Mutating a nanobody against a bdelloid PPC domain-containing protein

Target, a PPC domain-containing protein from Bdelloidea: MPLVMNTVSNMFSRKNKTKTSKRAPRQAPASTSLRCYPLRLGPGVELISTIHELMEDIGVQSLFILSCIGTLSQCTLNSRQLNKKEYDIISLSGTFDSESHNLMGSFADPQTGALIGGRVHSLTIHSTCELMLAEPLDCIFSRAFDARTGENELVVRRKLLTDP

Starting binder, a 122-residue nanobody: QVQLQESGGGLVQAGGSLRLSCAASGNFSIILFMGWYRQAPGKERELVAGIRYSGKTKYADSVKGRFTISRDNAKNTVYLQMNSLKPEDTAVYYCAVQTLDFITGDLDYLYWGQGTQVTVSS

Structure prediction before any mutation:
């Protein structure tokens, strides 16, 4: 049974919003408890592949970054590489599902104070990373094409009894 | 603290078999990786075989087809079945484990055993 729907803003943009009872109600975002994995990663560890490996090991299909601080030696952003010096990790946020990830971050040049940010494709720890991962216990993350954006976008569904 | 107890080493003739065991105990939630490394005199320590909590395995090319790694997650024990042993397999074999430790949080750290001698005579 779906949970209570509390967000209706997108419903009013539909041209058929005056029709009732023939369309399933919008589901509210699933509420969930979290399980936190407090971790530290050491020098030379690549963060993204390590998280995917952990998910496979313990059978977790959905994680997001609750917090992340530390230093990096290499980071691949969309069209930019951070290397040749260490950078401070100011922020890193995003989601992991069993097959993909979507991460955004901001990183500081410690000598100039400049912030450089973007979508993160890889990130190698310089000295240490304090990483708090959260598992939504009642939800499964996945990706599906969304014609409105032209991209594969996050899908969140509630776990079923047949889910792991 | 994690303690590793290795057993099963010894002397065997070429073509023979041995089974190594390593049992982990101590303060941890689960063991993510369990593996066997070996070091012969004058050589670098090398990975022989590893197995993840998921069951995924990895082998050194020199032992593929002859050695089989397995683990018992309930007993936190890893096994290395070594068949068709050759004199060049002679080495000290070390158990190594990676834990998921919520207290320390050091995910990439490996704990090492004391080593067990395997000697293959011709």
């Amino acid at each position: 049974m779906p949970l209570v729907m509390n967000t209706v803003s997108n419903m009013f943009s539909r041209k058929n919003k005056t029709k009732t009872s023939k369309r399933a109600p919008r589901q509210a975002p699933a509420s969930t408890s979290l399980r936190c994995y407090p971790l530290r990663l050491g020098p030379g560890v690549e963060l993204i592949s390590t998280i995917h490996e952990l998910m496979e090991d313990i059978g977790v299909q959905s994680l997001f970054i609750l917090s992340c601080i530390g230093t990096l030696s290499q980071c691949t952003l969309n069209s930019r590489q951070l290397n040749k010096k260490e950078y401070d990790i100011i922020s890193l946020s995003g989601t992991f599902d069993s097959e993909s990830h979507n991460l955004m971050g901001s990183f500081a040049d410690p000598q100039t104070g400049a912030l450089i940010g973007g979508r993160v494709h890889s990130l190698t720890i310089h000295s240490t990373c304090e990483l708090m991962l959260a598992e939504p216990l009642d939800c499964i993350f996945s990706r599906a094409f969304d014609a409105r954006t032209g991209e594969n976008e996050l899908v969140v569904r509630r776990k079923l009894l047949t889910d792991p | 603290q994690v303690q590793l107890q290795e057993s099963g080493g010894g002397l065997v003739q070429a073509g023979g078999s041995l089974r190594l065991s390593c049992a982990a105990s101590g303060n941890f939630s689960i063991i993510l990786f369990m593996g066997w490394y070996r070091q012969a005199p004058g050589k670098e320590r090398e990975l022989v075989a590893g197995i993840r909590y998921s069951g995924k395995t990895k082998y050194a090319d020199s032992v593929k087809g002859r050695f089989t790694i397995s683990r018992d997650n309930a007993k936190n024990t890893v096994y290395l079945q070594m068949n068709s042993l050759k004199p060049e397999d002679t080495a000290v074999y070390y158990c190594a484990v990676q834990t998921l430790d919520f207290i320390t949080g050091d995910l990439d750290y490996l704990y090492w055993g004391q080593g067990t001698q395997v000697t293959v005579s011709s």

The target site comprised a helix bearing acidic Glu53, Glu56 and Asp57 alongside Thr50, Leu54 and Ile58, a strand from Tyr37 to Leu41, and loop residues Gly42 and Val45. Numbering is sequential along each chain, not by an antibody scheme, and mutations always refer to the binder. All structures and binding outcomes were computed, and none was measured.

Candidate 1. Leu32Val + Arg52Lys + Tyr53Pro. In CDR1, Leu32 had rested on target Leu54 and Asp57. In CDR2, Arg52 had salt-bridged target Glu53 and Asp57, and Tyr53 had leaned on Asp57. The mutations yielded a binder predicted to grip more firmly than the starting design, and it became the current lead. Lys52 kept both bridges, Pro53 stayed against Asp57, and Val32 only grazed the helix. Binder Ile30 and Phe102 newly reached target Tyr37 and Leu41, respectively, which may have helped, though no single mutation could be credited.

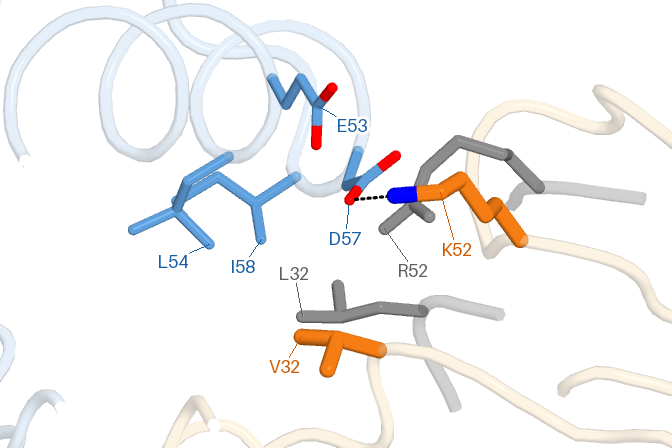
Arg52Lys and Leu32Val near target Glu53, Leu54, Asp57 and Ile58, with old side chains gray, new ones orange and target residues blue. Here and below, any dashes link polar atoms that lie close in one sampled model; the discussion ignores those that don't recur across predictions.

Candidate 2. Ile30Ala + Phe102Lys. Ile30 in CDR1 had touched target Tyr37 and Ile58, and Phe102 in CDR3 had covered target Arg40, Leu41 and Gly42. My read of the prediction was a large loss in affinity. No reliable binding pose emerged. Both mutations removed hydrophobic surface, and the lysine may also have been repelled by Arg40.

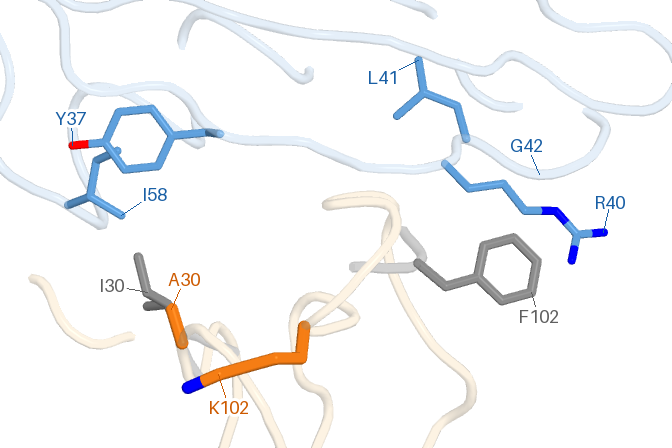
Phe102Lys and Ile30Ala laid onto the earlier pose, with target Tyr37, Arg40, Leu41, Gly42 and Ile58.

Candidate 3. Lys52Met + Phe102His + Ile103Trp. Lys52 had bridged target Glu53 and Asp57, and Phe102 had covered Arg40 to Gly42. Ile103 had touched target Leu41 and made backbone-to-backbone hydrogen bonds with Arg40 and Gly42. The combination sharply lowered predicted affinity. The complex could not be placed with confidence. Methionine cannot form salt bridges and tryptophan may have crowded the strand, but their effects were not separable from that of histidine.

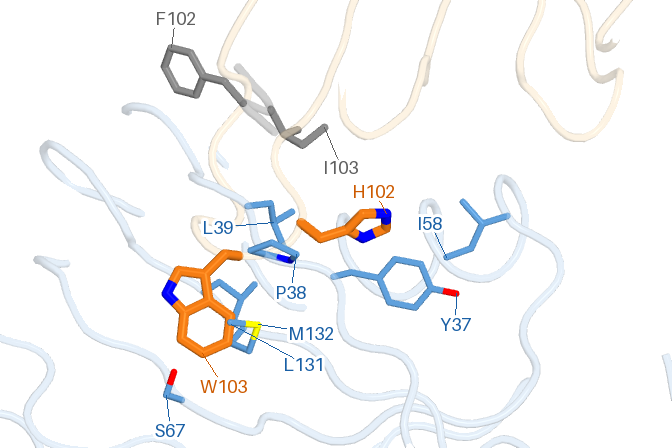
Ile103Trp and Phe102His laid onto the earlier pose, with target residues including Tyr37, Pro38, Leu39 and Ile58.

Candidate 4. Lys56Ser. This CDR2 lysine had formed a salt bridge with target Glu56. The mutation yielded a binder predicted to grip far less firmly than the current lead. No dependable pose was found. Serine is short and neutral, so the lost charge pair was the likely cause.

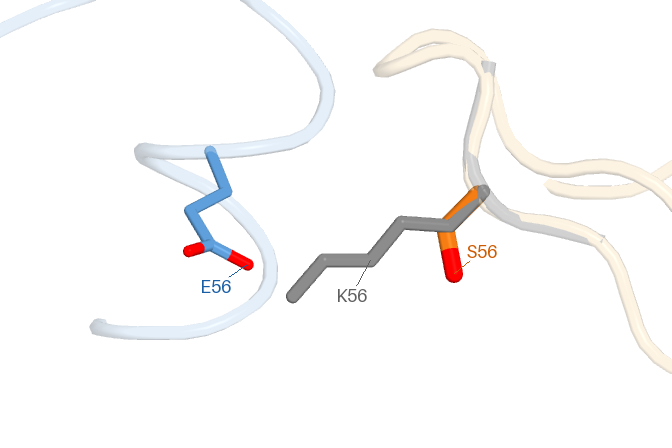
Lys56Ser laid onto the earlier pose, with target Glu56.

Candidate 5. Lys52Arg. Lys52 had paired with target Glu53 and Asp57, and this mutation restored the original residue. I read the model as a probable gain in affinity, making this the current lead. Arg52 kept both bridges and lay against Glu53, while binder Val32 settled onto Asp57. The broad guanidinium group probably served two carboxylates better than lysine's single amine.

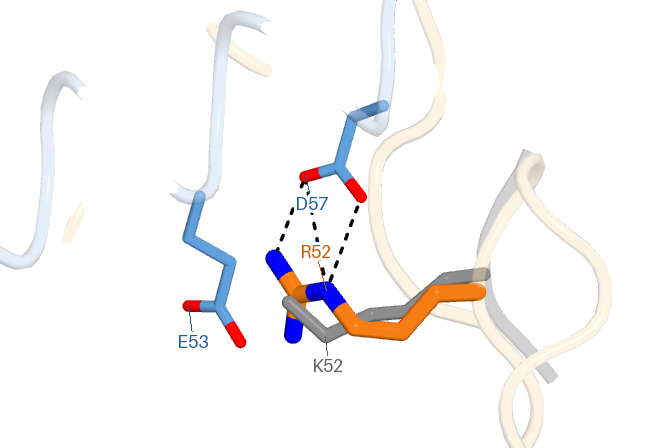
Lys52Arg with target Glu53 and Asp57.

Candidate 6. Phe28Ile + Val32Leu. Phe28 in CDR1 had made no lasting target contact, and Val32 had rested on target Asp57. Together the mutations lowered predicted affinity. Ile28 also lacked steady contact and Leu32 still met Asp57, but the binder adopted a different pose. A longer side chain at 32 or a reshaped CDR1 could have been responsible.

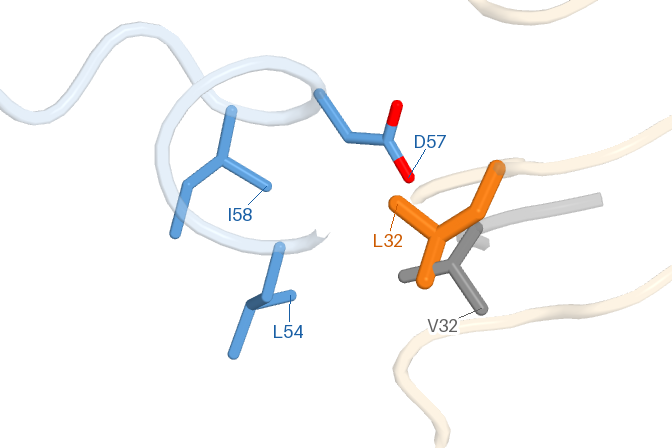
Val32Leu with target Leu54, Asp57 and Ile58.

Candidate 7. Thr104Ile. Thr104 in CDR3 had only brushed target Gly42 and Val45. The resulting binder was expected to grip much less firmly than the current lead. Ile104 brushed the same residues, binder Arg52 gained packing on Asp57, and Ile30 left target Tyr37. These small changes did not explain so large a drop.

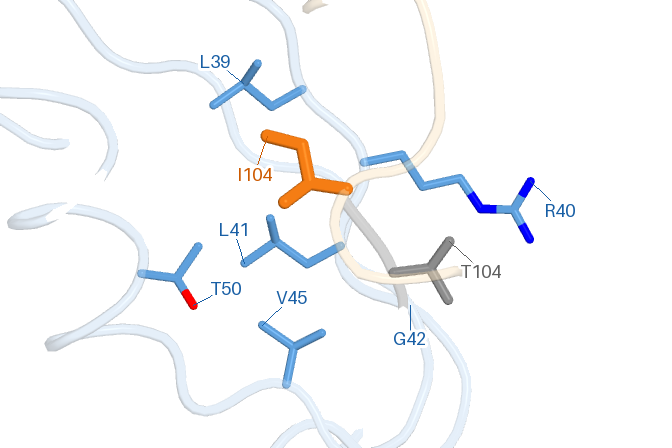
Thr104Ile with target Leu39 to Gly42, Val45 and Thr50.

Candidate 8. Val32Ile + Ile103Val. Val32 had touched target Asp57. Ile103 had nestled against target Leu41 and Leu54, its backbone bonded to Arg40 and Gly42. The computed outcome pointed to a large loss in affinity. Ile32 still met Asp57, but Val103 had no steady contact and the pose shifted. Target Arg40 exchanged binder Asp101 and Phe102 for Gly105, Asp106 and Leu107, and Ile30 lost Tyr37. Shortening residue 103 may have let CDR3 slip along the strand, although that mutation was not tested alone.

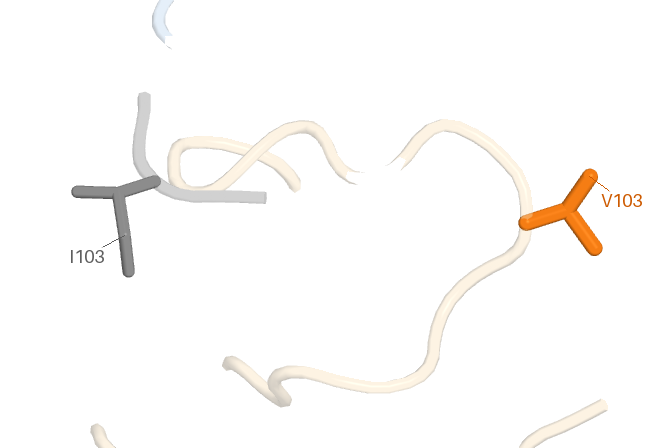
Ile103Val with the old binder laid onto the new pose, and no target residue near enough to draw.

Candidate 9. Lys56Asn + Asp101Ile. Lys56 had bridged target Glu56, and the backbone of Asp101 in CDR3 had hydrogen-bonded to that of target Arg40. The pair greatly reduced predicted affinity. No trustworthy pose remained. As in candidate 4, losing the positive charge at 56 might have sufficed, so the effect of Ile101 stayed unknown.

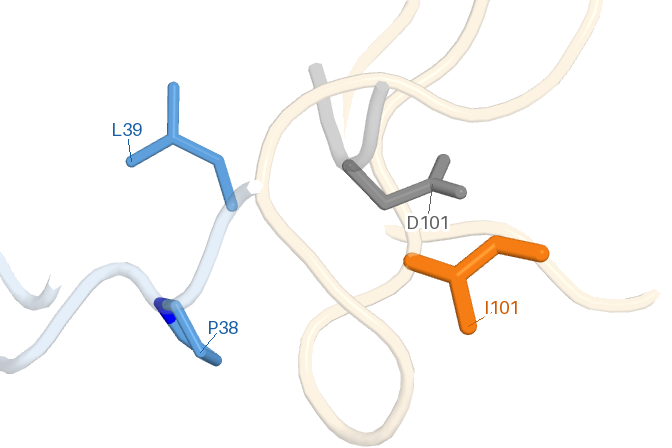
Asp101Ile laid onto the earlier pose, with target Pro38 and Leu39.

Candidate 10. Phe102His + Thr104Pro. Phe102 had lain on target Arg40 and Gly42, and Thr104 had skimmed Gly42 and Val45. This yielded a binder with a far weaker modelled grip than the current lead. The pose moved, neither new residue held a contact, and both the Asp101 backbone bond to target Arg40 and the Ile30 contact with Tyr37 disappeared. Histidine's polarity or proline's constrained backbone may have disrupted the pairing with the strand.

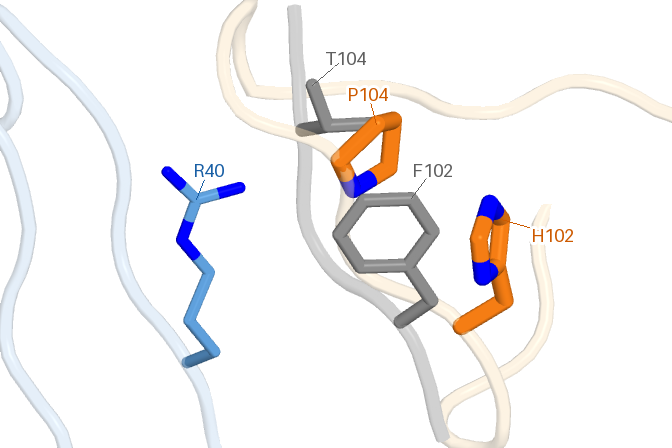
Phe102His and Thr104Pro with the old binder laid onto the new pose, beside target Arg40.

Candidate 11. Val32Thr + Leu100Ile. Val32 had touched target Asp57, while Leu100 in CDR3 had lightly contacted target Tyr37, Pro38, Leu39, Leu54 and Ile58. My read of the prediction was a steep loss in affinity. In a different pose, Thr32 kept Asp57 and Ile100 grazed only Leu39 and Leu54. Branching nearer the backbone may have fitted this hydrophobic patch poorly, though the added polarity at 32 could also have mattered.

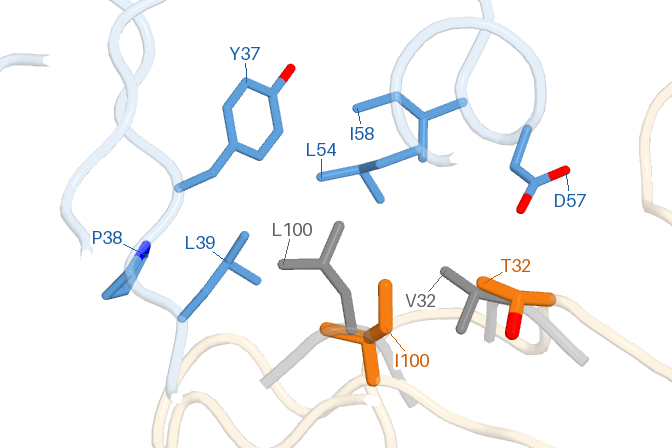
Leu100Ile and Val32Thr with target Tyr37 to Leu39, Leu54, Asp57 and Ile58.

Candidate 12. Ile30Tyr. Ile30 had sat against target Tyr37 and Ile58. The mutation lowered predicted affinity by a wide margin. Tyr30 kept Ile58 and hydrogen-bonded to the backbone of target Asp57, but no longer lay on Tyr37. Binder Arg52 gained packing on Asp57 as Val32 lost it. The ring probably suited this spot less well than isoleucine, despite the added hydrogen bond.

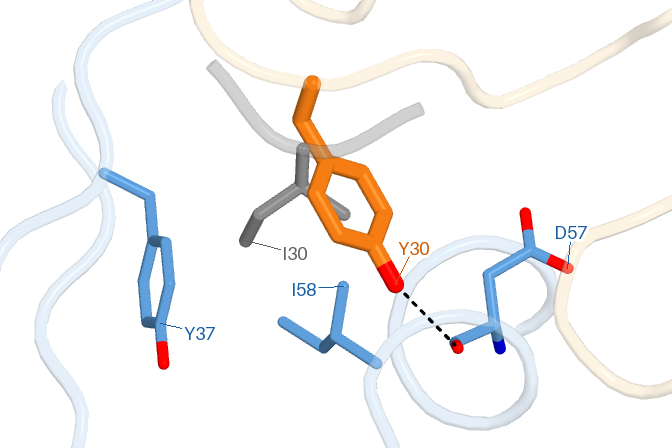
Ile30Tyr with target Tyr37, Asp57 and Ile58.

Candidate 13. Pro53Arg + Thr104Ser. Pro53 had rested on target Asp57, and Thr104 had just reached Gly42 and Val45. These yielded a binder predicted to grip more firmly, which became the current lead. Arg53 lay against Asp57 and hydrogen-bonded to its backbone, while Ser104 remained peripheral. Binder Arg52 and Ser54 gained packing on target Asp57 and Glu56, respectively, although Ile30 lost Tyr37. Extra positive charge beside the acidic helix was a plausible but unisolated cause.

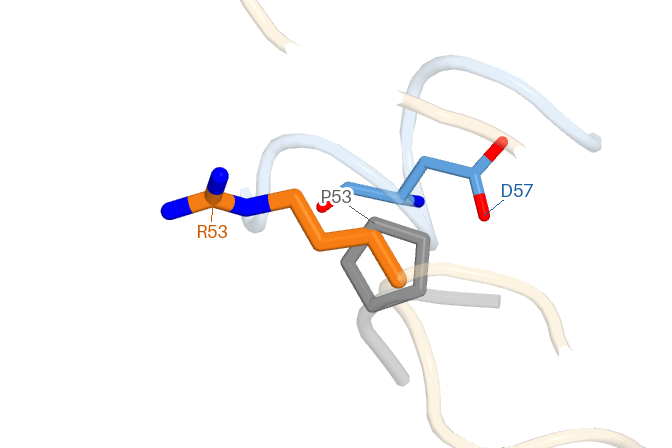
Pro53Arg with target Asp57.

Candidate 14. Ser104Phe + Gly105Lys. Ser104 had grazed target Gly42 and Val45, and neighboring Gly105 had grazed Val45. I read the model as showing no real difference in affinity, so the current lead stayed. Phe104 covered target Arg40, Gly42 and Pro43, and Lys105 reached Gly44 and Val45, while binder Phe102 lost Gly42. This edge apparently had room for bulk without rewarding it.

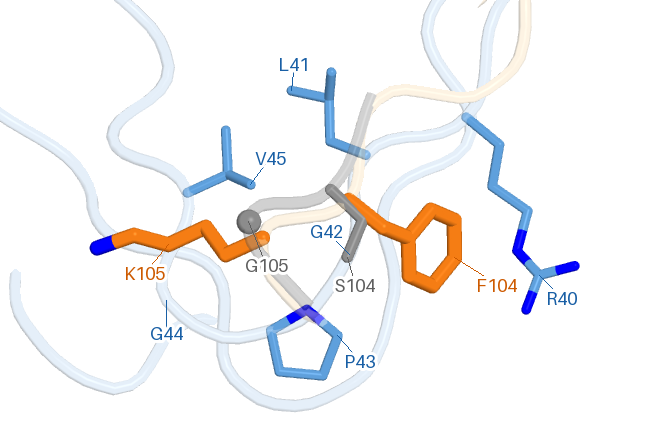
Ser104Phe and Gly105Lys with target Arg40 to Val45.

Candidate 15. Ile30Leu + Arg53Trp. Ile30 had touched target Ile58, and Arg53 had lain on Asp57 and bonded to its backbone. The mutations cut predicted affinity heavily. Leu30 and Trp53 kept those neighbors, but the hydrogen bond vanished. Binder Val32 and Leu100 lost target Asp57 and Tyr37, respectively, while Ile103 gained Thr50. Giving up the charge and hydrogen bond at 53 probably contributed, and the altered shape at 30 may have too.

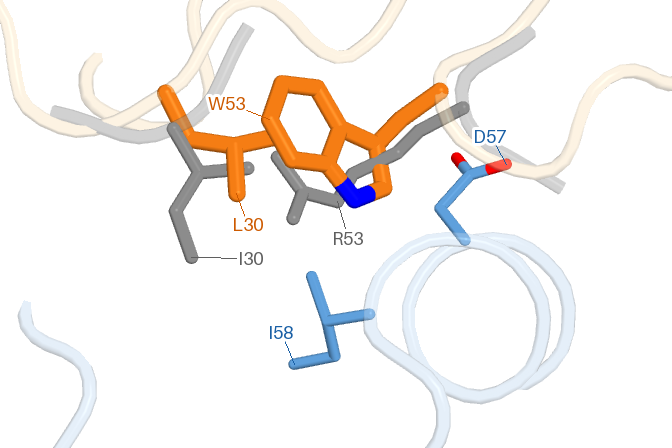
Arg53Trp and Ile30Leu with target Asp57 and Ile58.

Candidate 16. Arg53Thr + Ser54Tyr + Leu100Val. Arg53 had engaged target Asp57, Ser54 had touched Glu56, and Leu100 had contacted Tyr37 and Leu54. The resulting binder was predicted to grip far less firmly than the current lead. No credible pose was obtained. Lost charge at 53, crowding at 54 and shorter reach at 100 were all possible causes.

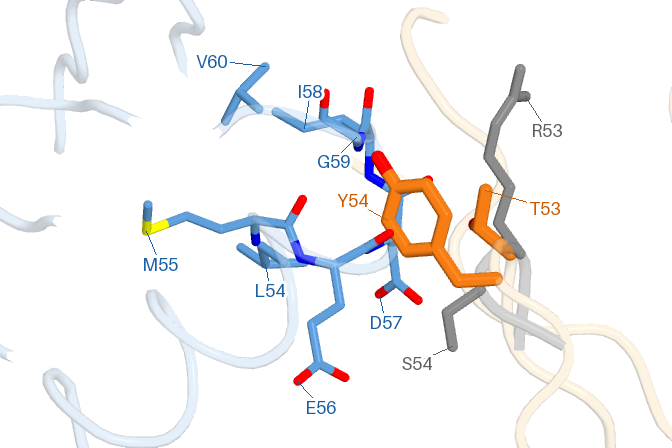
Ser54Tyr and Arg53Thr laid onto the earlier pose, with target Leu54 to Val60.

Candidate 13 was the best design overall, with a confidently modelled interface and much stronger predicted binding than the start. Its net mutations were Leu32Val + Tyr53Arg + Thr104Ser.

Final binder: QVQLQESGGGLVQAGGSLRLSCAASGNFSIIVFMGWYRQAPGKERELVAGIRRSGKTKYADSVKGRFTISRDNAKNTVYLQMNSLKPEDTAVYYCAVQTLDFISGDLDYLYWGQGTQVTVSS

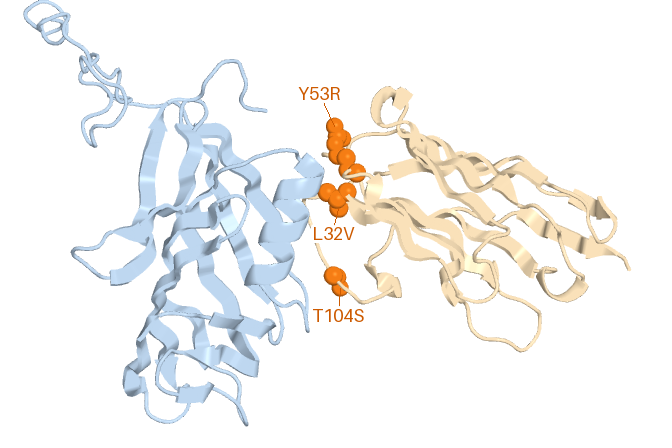
The final complex, with the target pale blue, the binder pale orange and side chains differing from the start as orange spheres.

Against this target, the predictions favored positive CDR2 side chains facing the acidic helix. Single mutations supported Arg52 over lysine for bridging target Glu53 and Asp57, and Lys56 over serine for pairing with Glu56. Arg53, bonded to the Asp57 backbone, was favored on evidence from combined mutations only.

They also favored aliphatic residues on the neighboring hydrophobic surface: binder Ile30 on target Ile58, Val32 on Leu54 and Asp57, Leu100 on Tyr37 and Leu54, and Ile103 on Leu41 and Leu54. CDR3 held the strand through backbone bonds from Asp101 to target Arg40 and from Ile103 to Arg40 and Gly42, with aromatic Phe102 lying over both target residues.

The predictions argued against a neutral residue at binder position 56, tyrosine at 30 and isoleucine at 104, and offered no reward for added bulk at 104 and 105. Polar replacements for Phe102 and even conservative swaps at 100 or 103 appeared only in candidates predicted to bind much more weakly, though always alongside other mutations.